# A three-helix minibinder against shikimate kinase

The starting design is a 68-residue minibinder modelled against shikimate kinase from Nitrospinota.

Starting binder: MRKMTEEDAQRIVAEVLERALREGLSFGEIRAALRAKASEYPNPEEYFSAAEVDELADEMEEDVKRAR

Target: MNIVLIGYRGSGKSSVSRVLSKRLKRKVMSIDKLIVKQEGKSIPAIVRDQGWPYFRQVESRIVEKTAQTLKNGIIDCGGGVPLDKNNVMHLKESGKCVLLKANLEIILQRTEKDSNRPALKNGMSFEEEQRQVIEEREAIYKDMADLVCDTSFCSPDDTVRTIISHFRKRSWI

Here is the predicted structure of the unmutated complex.
Amino acid sequence: MNIVLIGYRGSGKSSVSRVLSKRLKRKVMSIDKLIVKQEGKSIPAIVRDQGWPYFRQVESRIVEKTAQTLKNGIIDCGGGVPLDKNNVMHLKESGKCVLLKANLEIILQRTEKDSNRPALKNGMSFEEEQRQVIEEREAIYKDMADLVCDTSFCSPDDTVRTIISHFRKRSWI
Amino acid sequence: MRKMTEEDAQRIVAEVLERALREGLSFGEIRAALRAKASEYPNPEEYFSAAEVDELADEMEEDVKRAR
């Protein structure tokens, strides 16, 4: 049974993935890194050269292949993966999904380099954009999740202990 | 203004990526640049929804970091 990680930028997913991998001695398969490896160029370069529909097709094929072939691993998903119902179906068949979230203020602190950026010409600040992204995706992410972990005031180690405890109680690992 | 086509979207991505690499733009600066260019069209959400802009900006920032 795989552990599937989803979450927003600033939610702590990268740190949790790393610590979880070490604790369980399980391989992390990053969907984004697999795309880059297969296509031989970065994701922005793929979208630049071949467009969004091509990128989403590649992403979905790699999600399906990874979900079907990886056993007892950790799957680290890019933010767009849960927005495709087929991806969700394959991932949830392969394992259990953990949503990593944090409150808006913590996300802003973790991305502080952007805090002094002037507002867009139309008046939307960085904070307003981040709120909109969260609002648009939260229902989809929560519906996919088998466990929701708020990382706002927890260390990566604390979050990983919670994940492992929850999974062991349910015999998912 | 005519509707954005996929070719328009690819051109926008190319322009912002080139600038991001040249100037070392941050995530927020990249997201703002993408939004500003896409908003010149009547259908920006077709190729640059909030989720897609966020995803591209995150990946472009990684490209910037890798290039330095």
């Amino acid at each position: 049974m795989n552990i599937v990680l989803i979450g927003y930028r600033g939610s702590g997913k990268s740190s949790v993935s790393r610590v979880l991998s070490k604790r369980l001695k399980r391989k992390v398969m990053s969907i984004d890194k697999l795309i880059v490896k297969q296509e031989g160029k970065s994701i922005p370069a793929i979208v630049r050269d071949q467009g969004w529909p091509y990128f989403r097709q590649v992403e979905s094929r790699i999600v399906e292949k990874t979900a079907q072939t990886l056993k007892n691993g950790i799957i680290d998903c890019g933010g767009g993966v849960p927005l495709d119902k087929n991806n969700v179906m394959h991932l949830k068949e392969s394992g259990k999904c953990v949503l990593l979230k944090a409150n808006l203020e913590i996300i802003l602190q973790r991305t502080e380099k952007d805090s002094n950026r002037p507002a867009l010409k139309n008046g939307m600040s960085f904070e307003e954009e981040q709120r909109q992204v969260i609002e648009e995706r939260e229902a989809i992410y929560k519906d996919m999740a088998d466990l929701v972990c708020d990382t706002s005031f927890c260390s990566p180690d604390d979050t990983v202990r919670t994940i492992i405890s929850h999974f062991r109680k349910r015999s998912w690992i | 203004m005519r509707k954005m086509t996929e070719e328009d979207a690819q051109r926008i991505v190319a322009e912002v990526l080139e600038r991001a690499l040249r100037e070392g733009l941050s995530f927020g600066e990249i997201r703002a640049a993408l939004r500003a260019k896409a908003s010149e069209y009547p259908n920006p959400e077709e190729y640059f929804s909030a989720a897609e802009v966020d995803e591209l900006a995150d990946e472009m920032e990684e490209d910037v970091k890798r290039a330095r």

Binder helix 1 lies along the target's P44, R48 and G51, while helix 2 reaches target F126 and E129. Helix 3 sets L56 against target V47 and W52 and offers acidic side chains to target R9, R56 and R137.

Every structure and binding effect here is a computer prediction, not a measurement. Each mutant is compared with the template, the best design so far, and every swap refers to a binder residue.

## Helix 2 and the acidic face of helix 3

Does G28->Y + R35->H + E52->D leave binding intact? Yes, predicted binding is essentially untouched, and the template stays. Where G28 made a backbone hydrogen bond to target D114, tyrosine bonds to the backbone of target T111 and E112 and rests against R117 and F126. H35 bonds to target E129, and D52 adds salt bridges to target R56 and R137. However, binder D54 loses its own bridge to R137, so gains and losses may cancel.

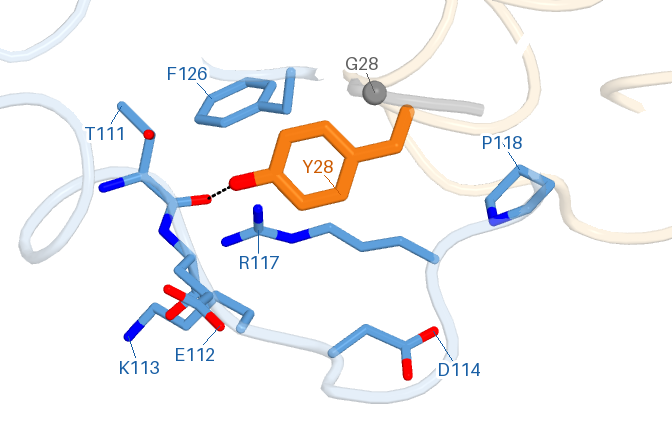
G28->Y near target T111, E112, R117 and F126, with the old side chain gray, the new one orange and target residues blue. In every panel, a dashed line is a polar contact in that particular model; only those that persist from model to model count as bonds in the text.

Is A14->D + D63->S a gain, a loss or neutral? A predicted loss. D14 leans on target R48 as alanine did, without forming a salt bridge. D63 hydrogen-bonded to target S42 and lay against P44, but the shorter serine hardly reaches either. That lost anchor is a plausible cause, though the swaps are not separated.

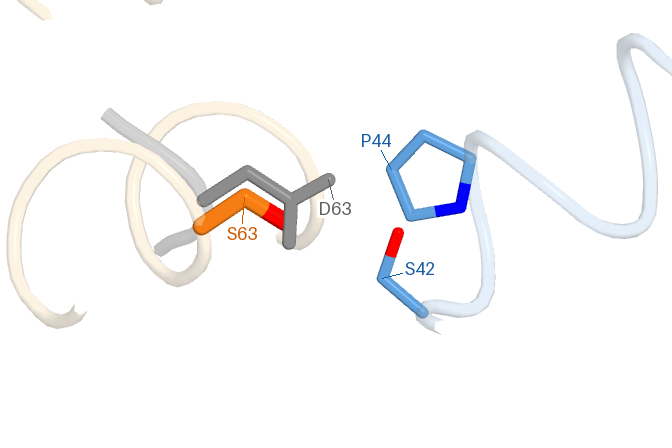
D63->S beside target S42 and P44.

How would affinity compare with A51->M + E52->Q + E55->R? It is predicted to be comparable, so nothing carries forward. M51 reaches target L83, R137 and Y141, and Q52 stays against target W52. Reversing the charge at 55 trades a salt bridge with target R56 for bridges with target D32 and E59. This pocket offers both charges, which may explain the tolerance.

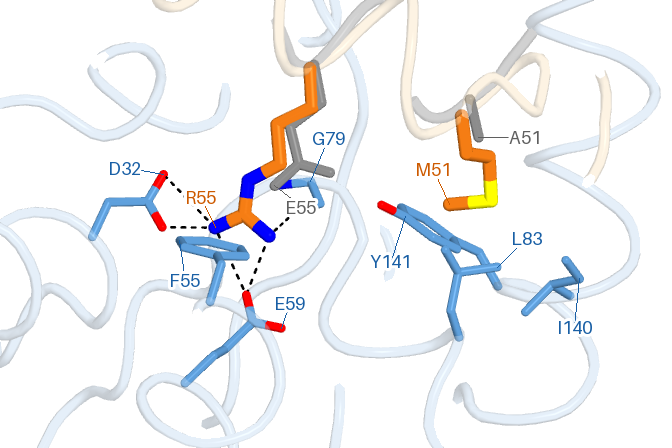
E55->R and A51->M among target D32, F55, E59, L83 and Y141.

Does L17->Q + A50->R + D58->N make a better binder? No, the prediction is a worse one. L17 leaves the nonpolar ring of target P44 as glutamine bonds to R48 instead. At 58, the salt bridge to target R9 becomes a neutral hydrogen bond. R50 gains a bridge to target E136, apparently too little to compensate.

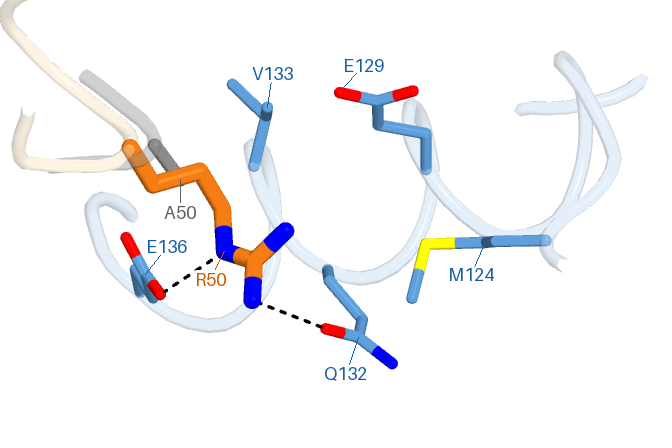
A50->R near target Q132, V133 and E136.

What does F27->Y + G28->E + D54->N do to affinity? It leaves predicted affinity alone, and the template stands. Y27 keeps an aromatic ring against target F126, leaves R9 and bonds to E129. Position 28 loses its bond to target D114, while N54 exchanges the bridge to target R137 for a hydrogen bond to Q130. The new polar contacts may offset the old.

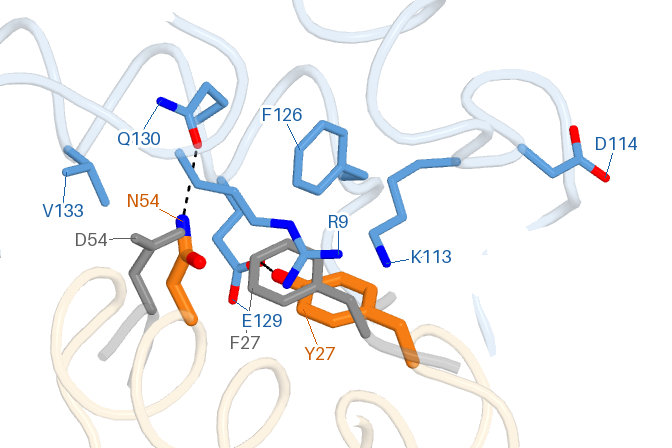
F27->Y and D54->N near target R9, F126, E129 and Q130.

## Helix 1 and the contacts around P44

Is E6->K + A50->N + D58->Q a stronger binder? No, it is predicted to bind about as well and is not kept. E6 lay against target G51 and P53, whereas lysine bonds to the backbone of Q50. N50 touches target V133. Q58 still rests on target R9 without a salt bridge, suggesting that this bridge is dispensable.

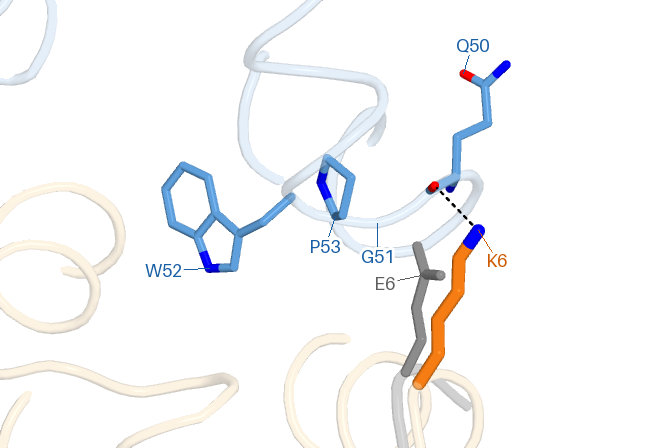
E6->K beside target Q50, G51 and P53.

Does binding survive E6->L + A14->M + A50->G? No, it is predicted to be severely impaired, and the mutant has no reliable placement on the target. Methionine may crowd target R48, where A14 fits closely, and glycine may loosen helix 3. L6 also replaces a charged residue near target P53. Without a trustworthy structure, the cause remains open.

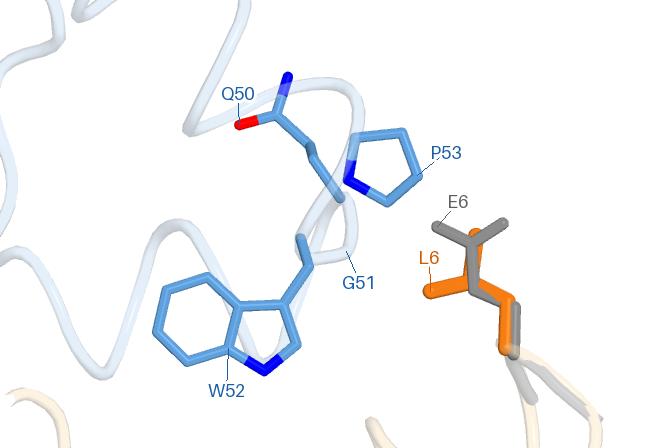
E6->L near target G51 and P53, with the mutant laid onto the template's pose.

Should S26->N + R35->L + M60->F count as gain, loss or neutral? A large predicted loss. S26 hydrogen-bonded to target D114, which asparagine only grazes. L35 remains marginal, and F60 meets target P44 as methionine did. Binder F27 and D54 also lose their hold on target F126 and V133, respectively, hinting that the bulkier residues shift the fit.

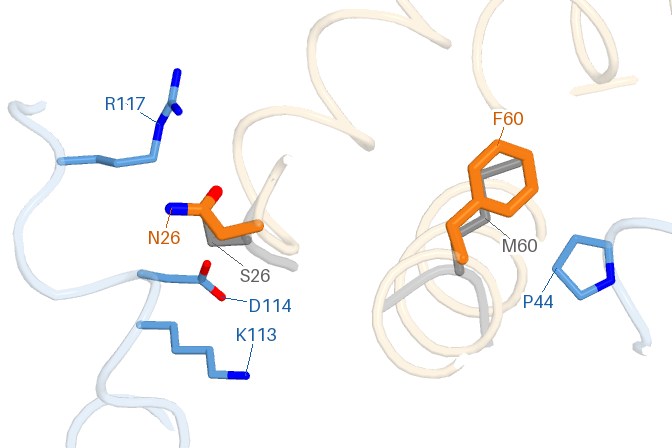
S26->N and M60->F with target P44, K113 and D114.

Suppose the template carries S26->G + L56->A + E61->D: how does affinity compare? It is predicted to be far lower, with no dependable binding mode. Alanine is probably too small to fill the place of L56 against target V47 and W52. Glycine also removes the hydroxyl that bonded to target D114, and aspartate shortens the side chain that bridged to target R9. Any of these could contribute.

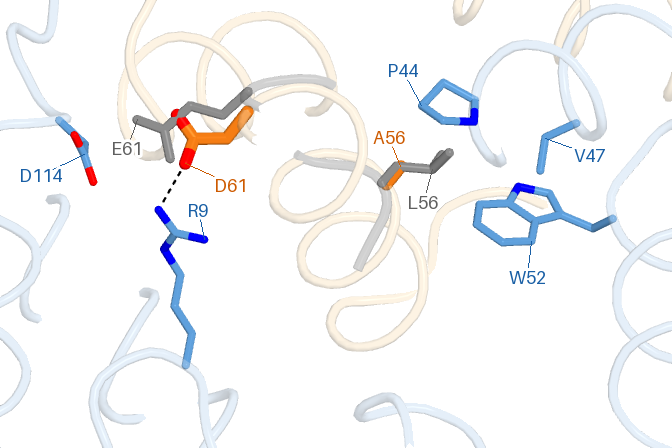
L56->A and E61->D near target R9, P44, V47 and W52.

Does V13->A + F27->L + D63->L improve the binder? No, it is predicted to be much worse, and its position on the target is uncertain. The swaps shrink the valine against target R48, remove the ring between target R9 and F126, and discard the hydrogen-bond partner of target S42. Several supports probably fail together.

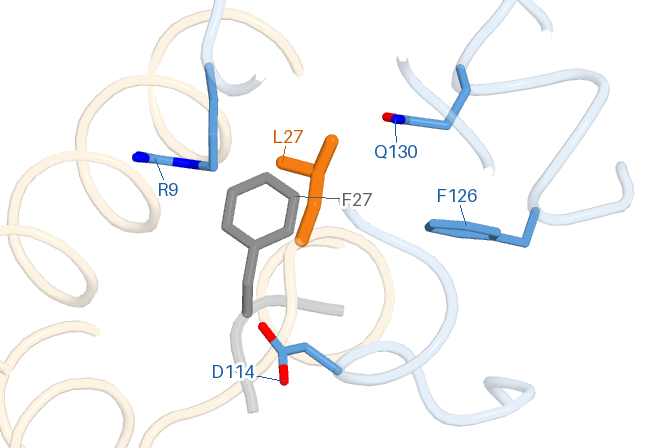
F27->L near target R9 and F126.

What happens to affinity with Q10->M + D54->E? Predicted affinity rises, and this mutant becomes the template. Q10 bonded to the backbone of target R48 and D49; methionine instead lies along the whole turn from R48 to G51. E54 gives up the bridge to target R137 but keeps V133, touches R9 and bonds to Q130. Binder S49 and A50 also gain bonds to target E136. Broader contact may explain the gain, though neither swap can claim it alone.

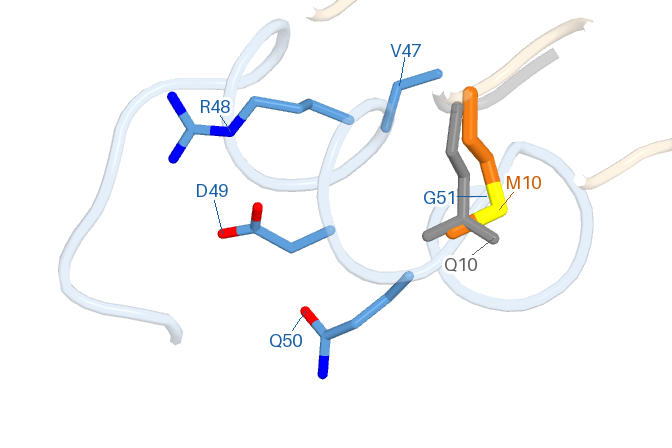
Q10->M along target R48, D49, Q50 and G51.

## Helix 3 and the cleft by D32

Is E45->S + E54->I + E55->Q a stronger binder? No, it is predicted to be far weaker, with no convincing pose. Serine should relieve repulsion near target E136. But isoleucine cannot reproduce the bond from E54 to target Q130, and glutamine cannot form the salt bridges from E55 to target R56 and R137. Removing charge from so polar a region may be the cost.

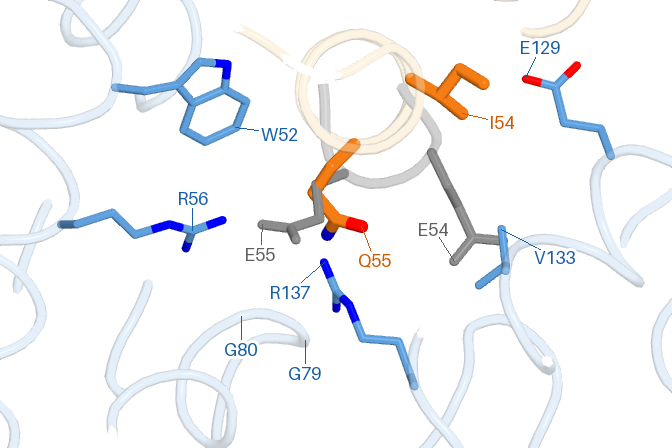
E55->Q and E54->I near target R56, V133 and R137, with the mutant laid onto the template's pose.

Does F27->L + A32->S + E59->D leave binding intact? No, predicted binding falls sharply. L27 scarcely meets target R9, and S32 loses alanine's contact with target P118. D59 keeps target P44 but no longer reaches I43, while binder L56 slips off target V47. Lost nonpolar contact seems to outweigh any relief of the repulsion between binder E59 and target D32.

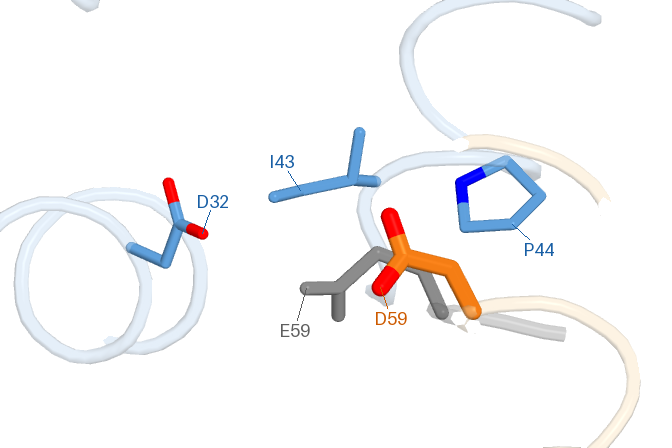
E59->D beside target D32, I43 and P44.

Is A32->R + V53->I + E59->Y a gain, a loss or neutral? A predicted gain, and all these swaps enter the template. E59 placed a negative charge near target D32. Tyrosine hydrogen-bonds to that aspartate while its ring covers target I43 and P44, and binder E55 gains a bond to the backbone of target G80. Binder R32 only brushes the target and I53 makes no lasting contact, so Y59 is the likeliest contributor, although it is not isolated.

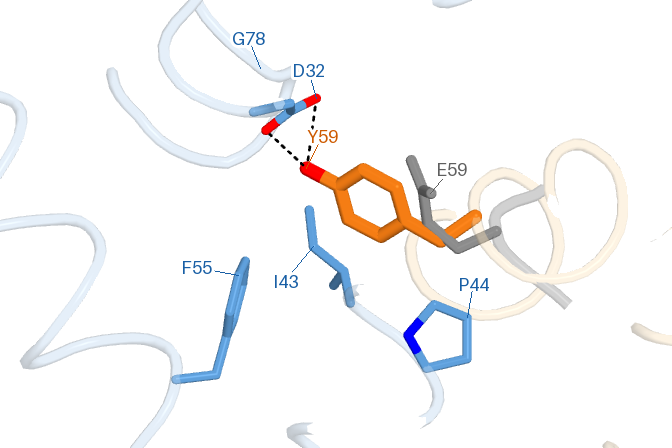
E59->Y among target D32, I43 and P44.

How would a version with E52->Q + D58->R compare? Its predicted affinity is roughly unchanged, and the template stays. Q52 loses a hydrogen bond to target W52 but still rests against it. R58 stays alongside target R9 and moves its salt bridge to target D32. Having partners of either charge nearby probably makes this position forgiving.

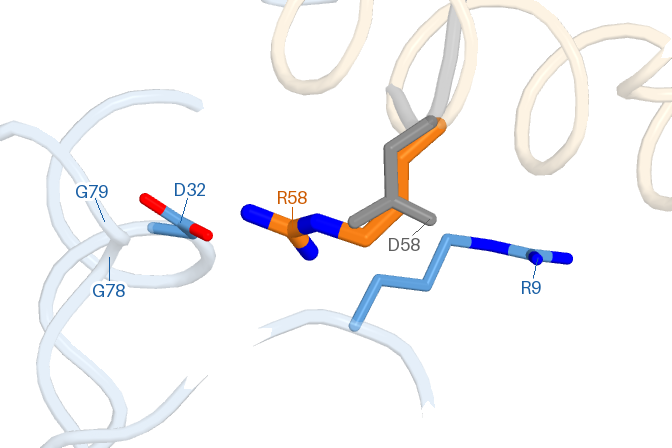
D58->R near target R9 and D32.

Does L17->N + E55->Y make a better binder? No, a much worse one is predicted. N17 largely lets go of target P44. Y55 bonds to target Y141 and the G79 backbone but forfeits the bridges to R56 and R137. Since arginine was tolerated at 55, the pocket may want a salt bridge of either sign, though the loss of L17 could matter as much.

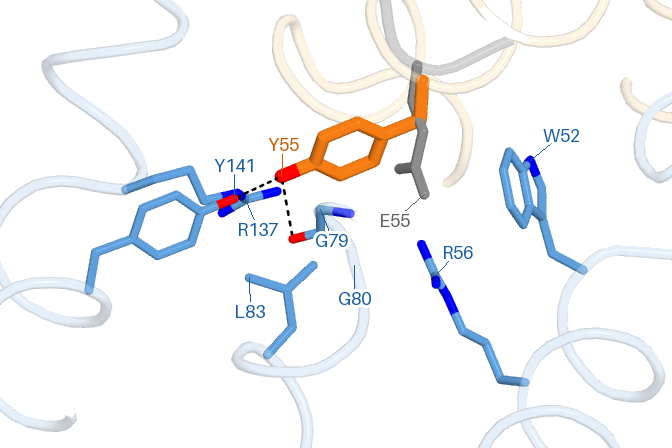
E55->Y among target R56, G79, R137 and Y141.

What does S26->A + Y59->E do to affinity? It reduces predicted affinity. S26 has only a faint contact with target E112 in this template, and alanine loses it. E59 still touches target I43 and P44, but like charges replace the hydrogen bond to target D32. This supports a role for tyrosine, although the swap at 26 prevents a clean test.

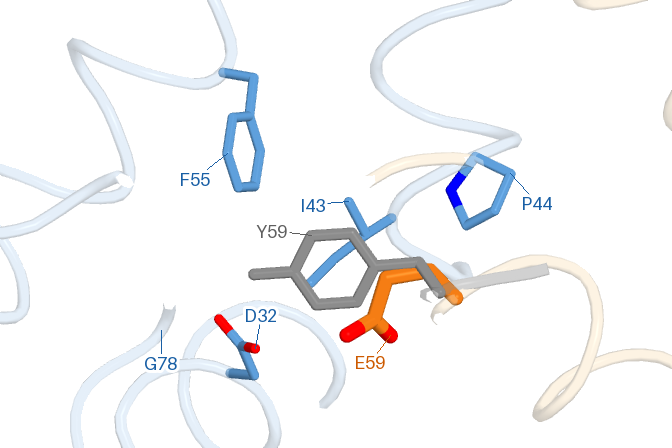
Y59->E beside target D32, I43 and P44.

## What this target favors

The best design carries Q10->M + A32->R + V53->I + D54->E + E59->Y. It is predicted to bind better than the start, with a confidently modelled interface.

Final binder: MRKMTEEDAMRIVAEVLERALREGLSFGEIRRALRAKASEYPNPEEYFSAAEIEELADYMEEDVKRAR

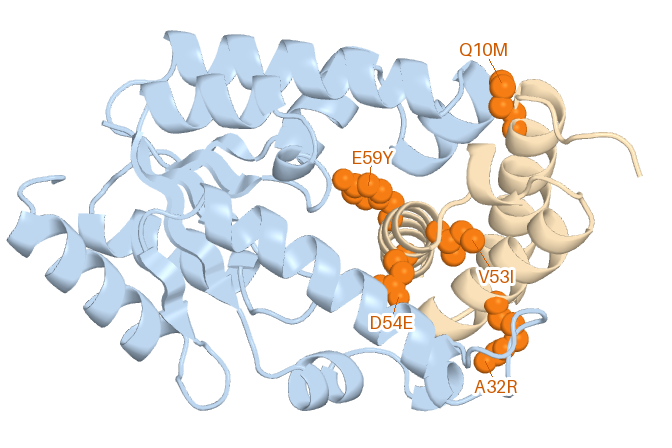
The final complex, with the target pale blue, the binder pale orange and side chains that differ from the start as orange spheres.

Because swaps came in groups, the advice for each position is an inference. The predictions favor nonpolar coverage of the target's stretch from I43 to W52: binder M10 along the turn, V13 and a small A14 at R48, L17 and M60 on P44, and L56 against V47 and W52. Binder position 59 suits tyrosine, which offers both a ring and a hydrogen-bond donor for target D32.

Around that patch, they favor binder D63 for target S42, an aromatic at 27, a polar residue such as glutamate at 54, a charged one at 55, and E61 facing target R9. Binder positions 52 and 58 appear more flexible. Avoid polar replacements for L17, a smaller residue at 56, an acid at 59 and an uncharged residue at 55. Keeping S26 is prudent, since every mutant that replaces it has weaker predicted binding.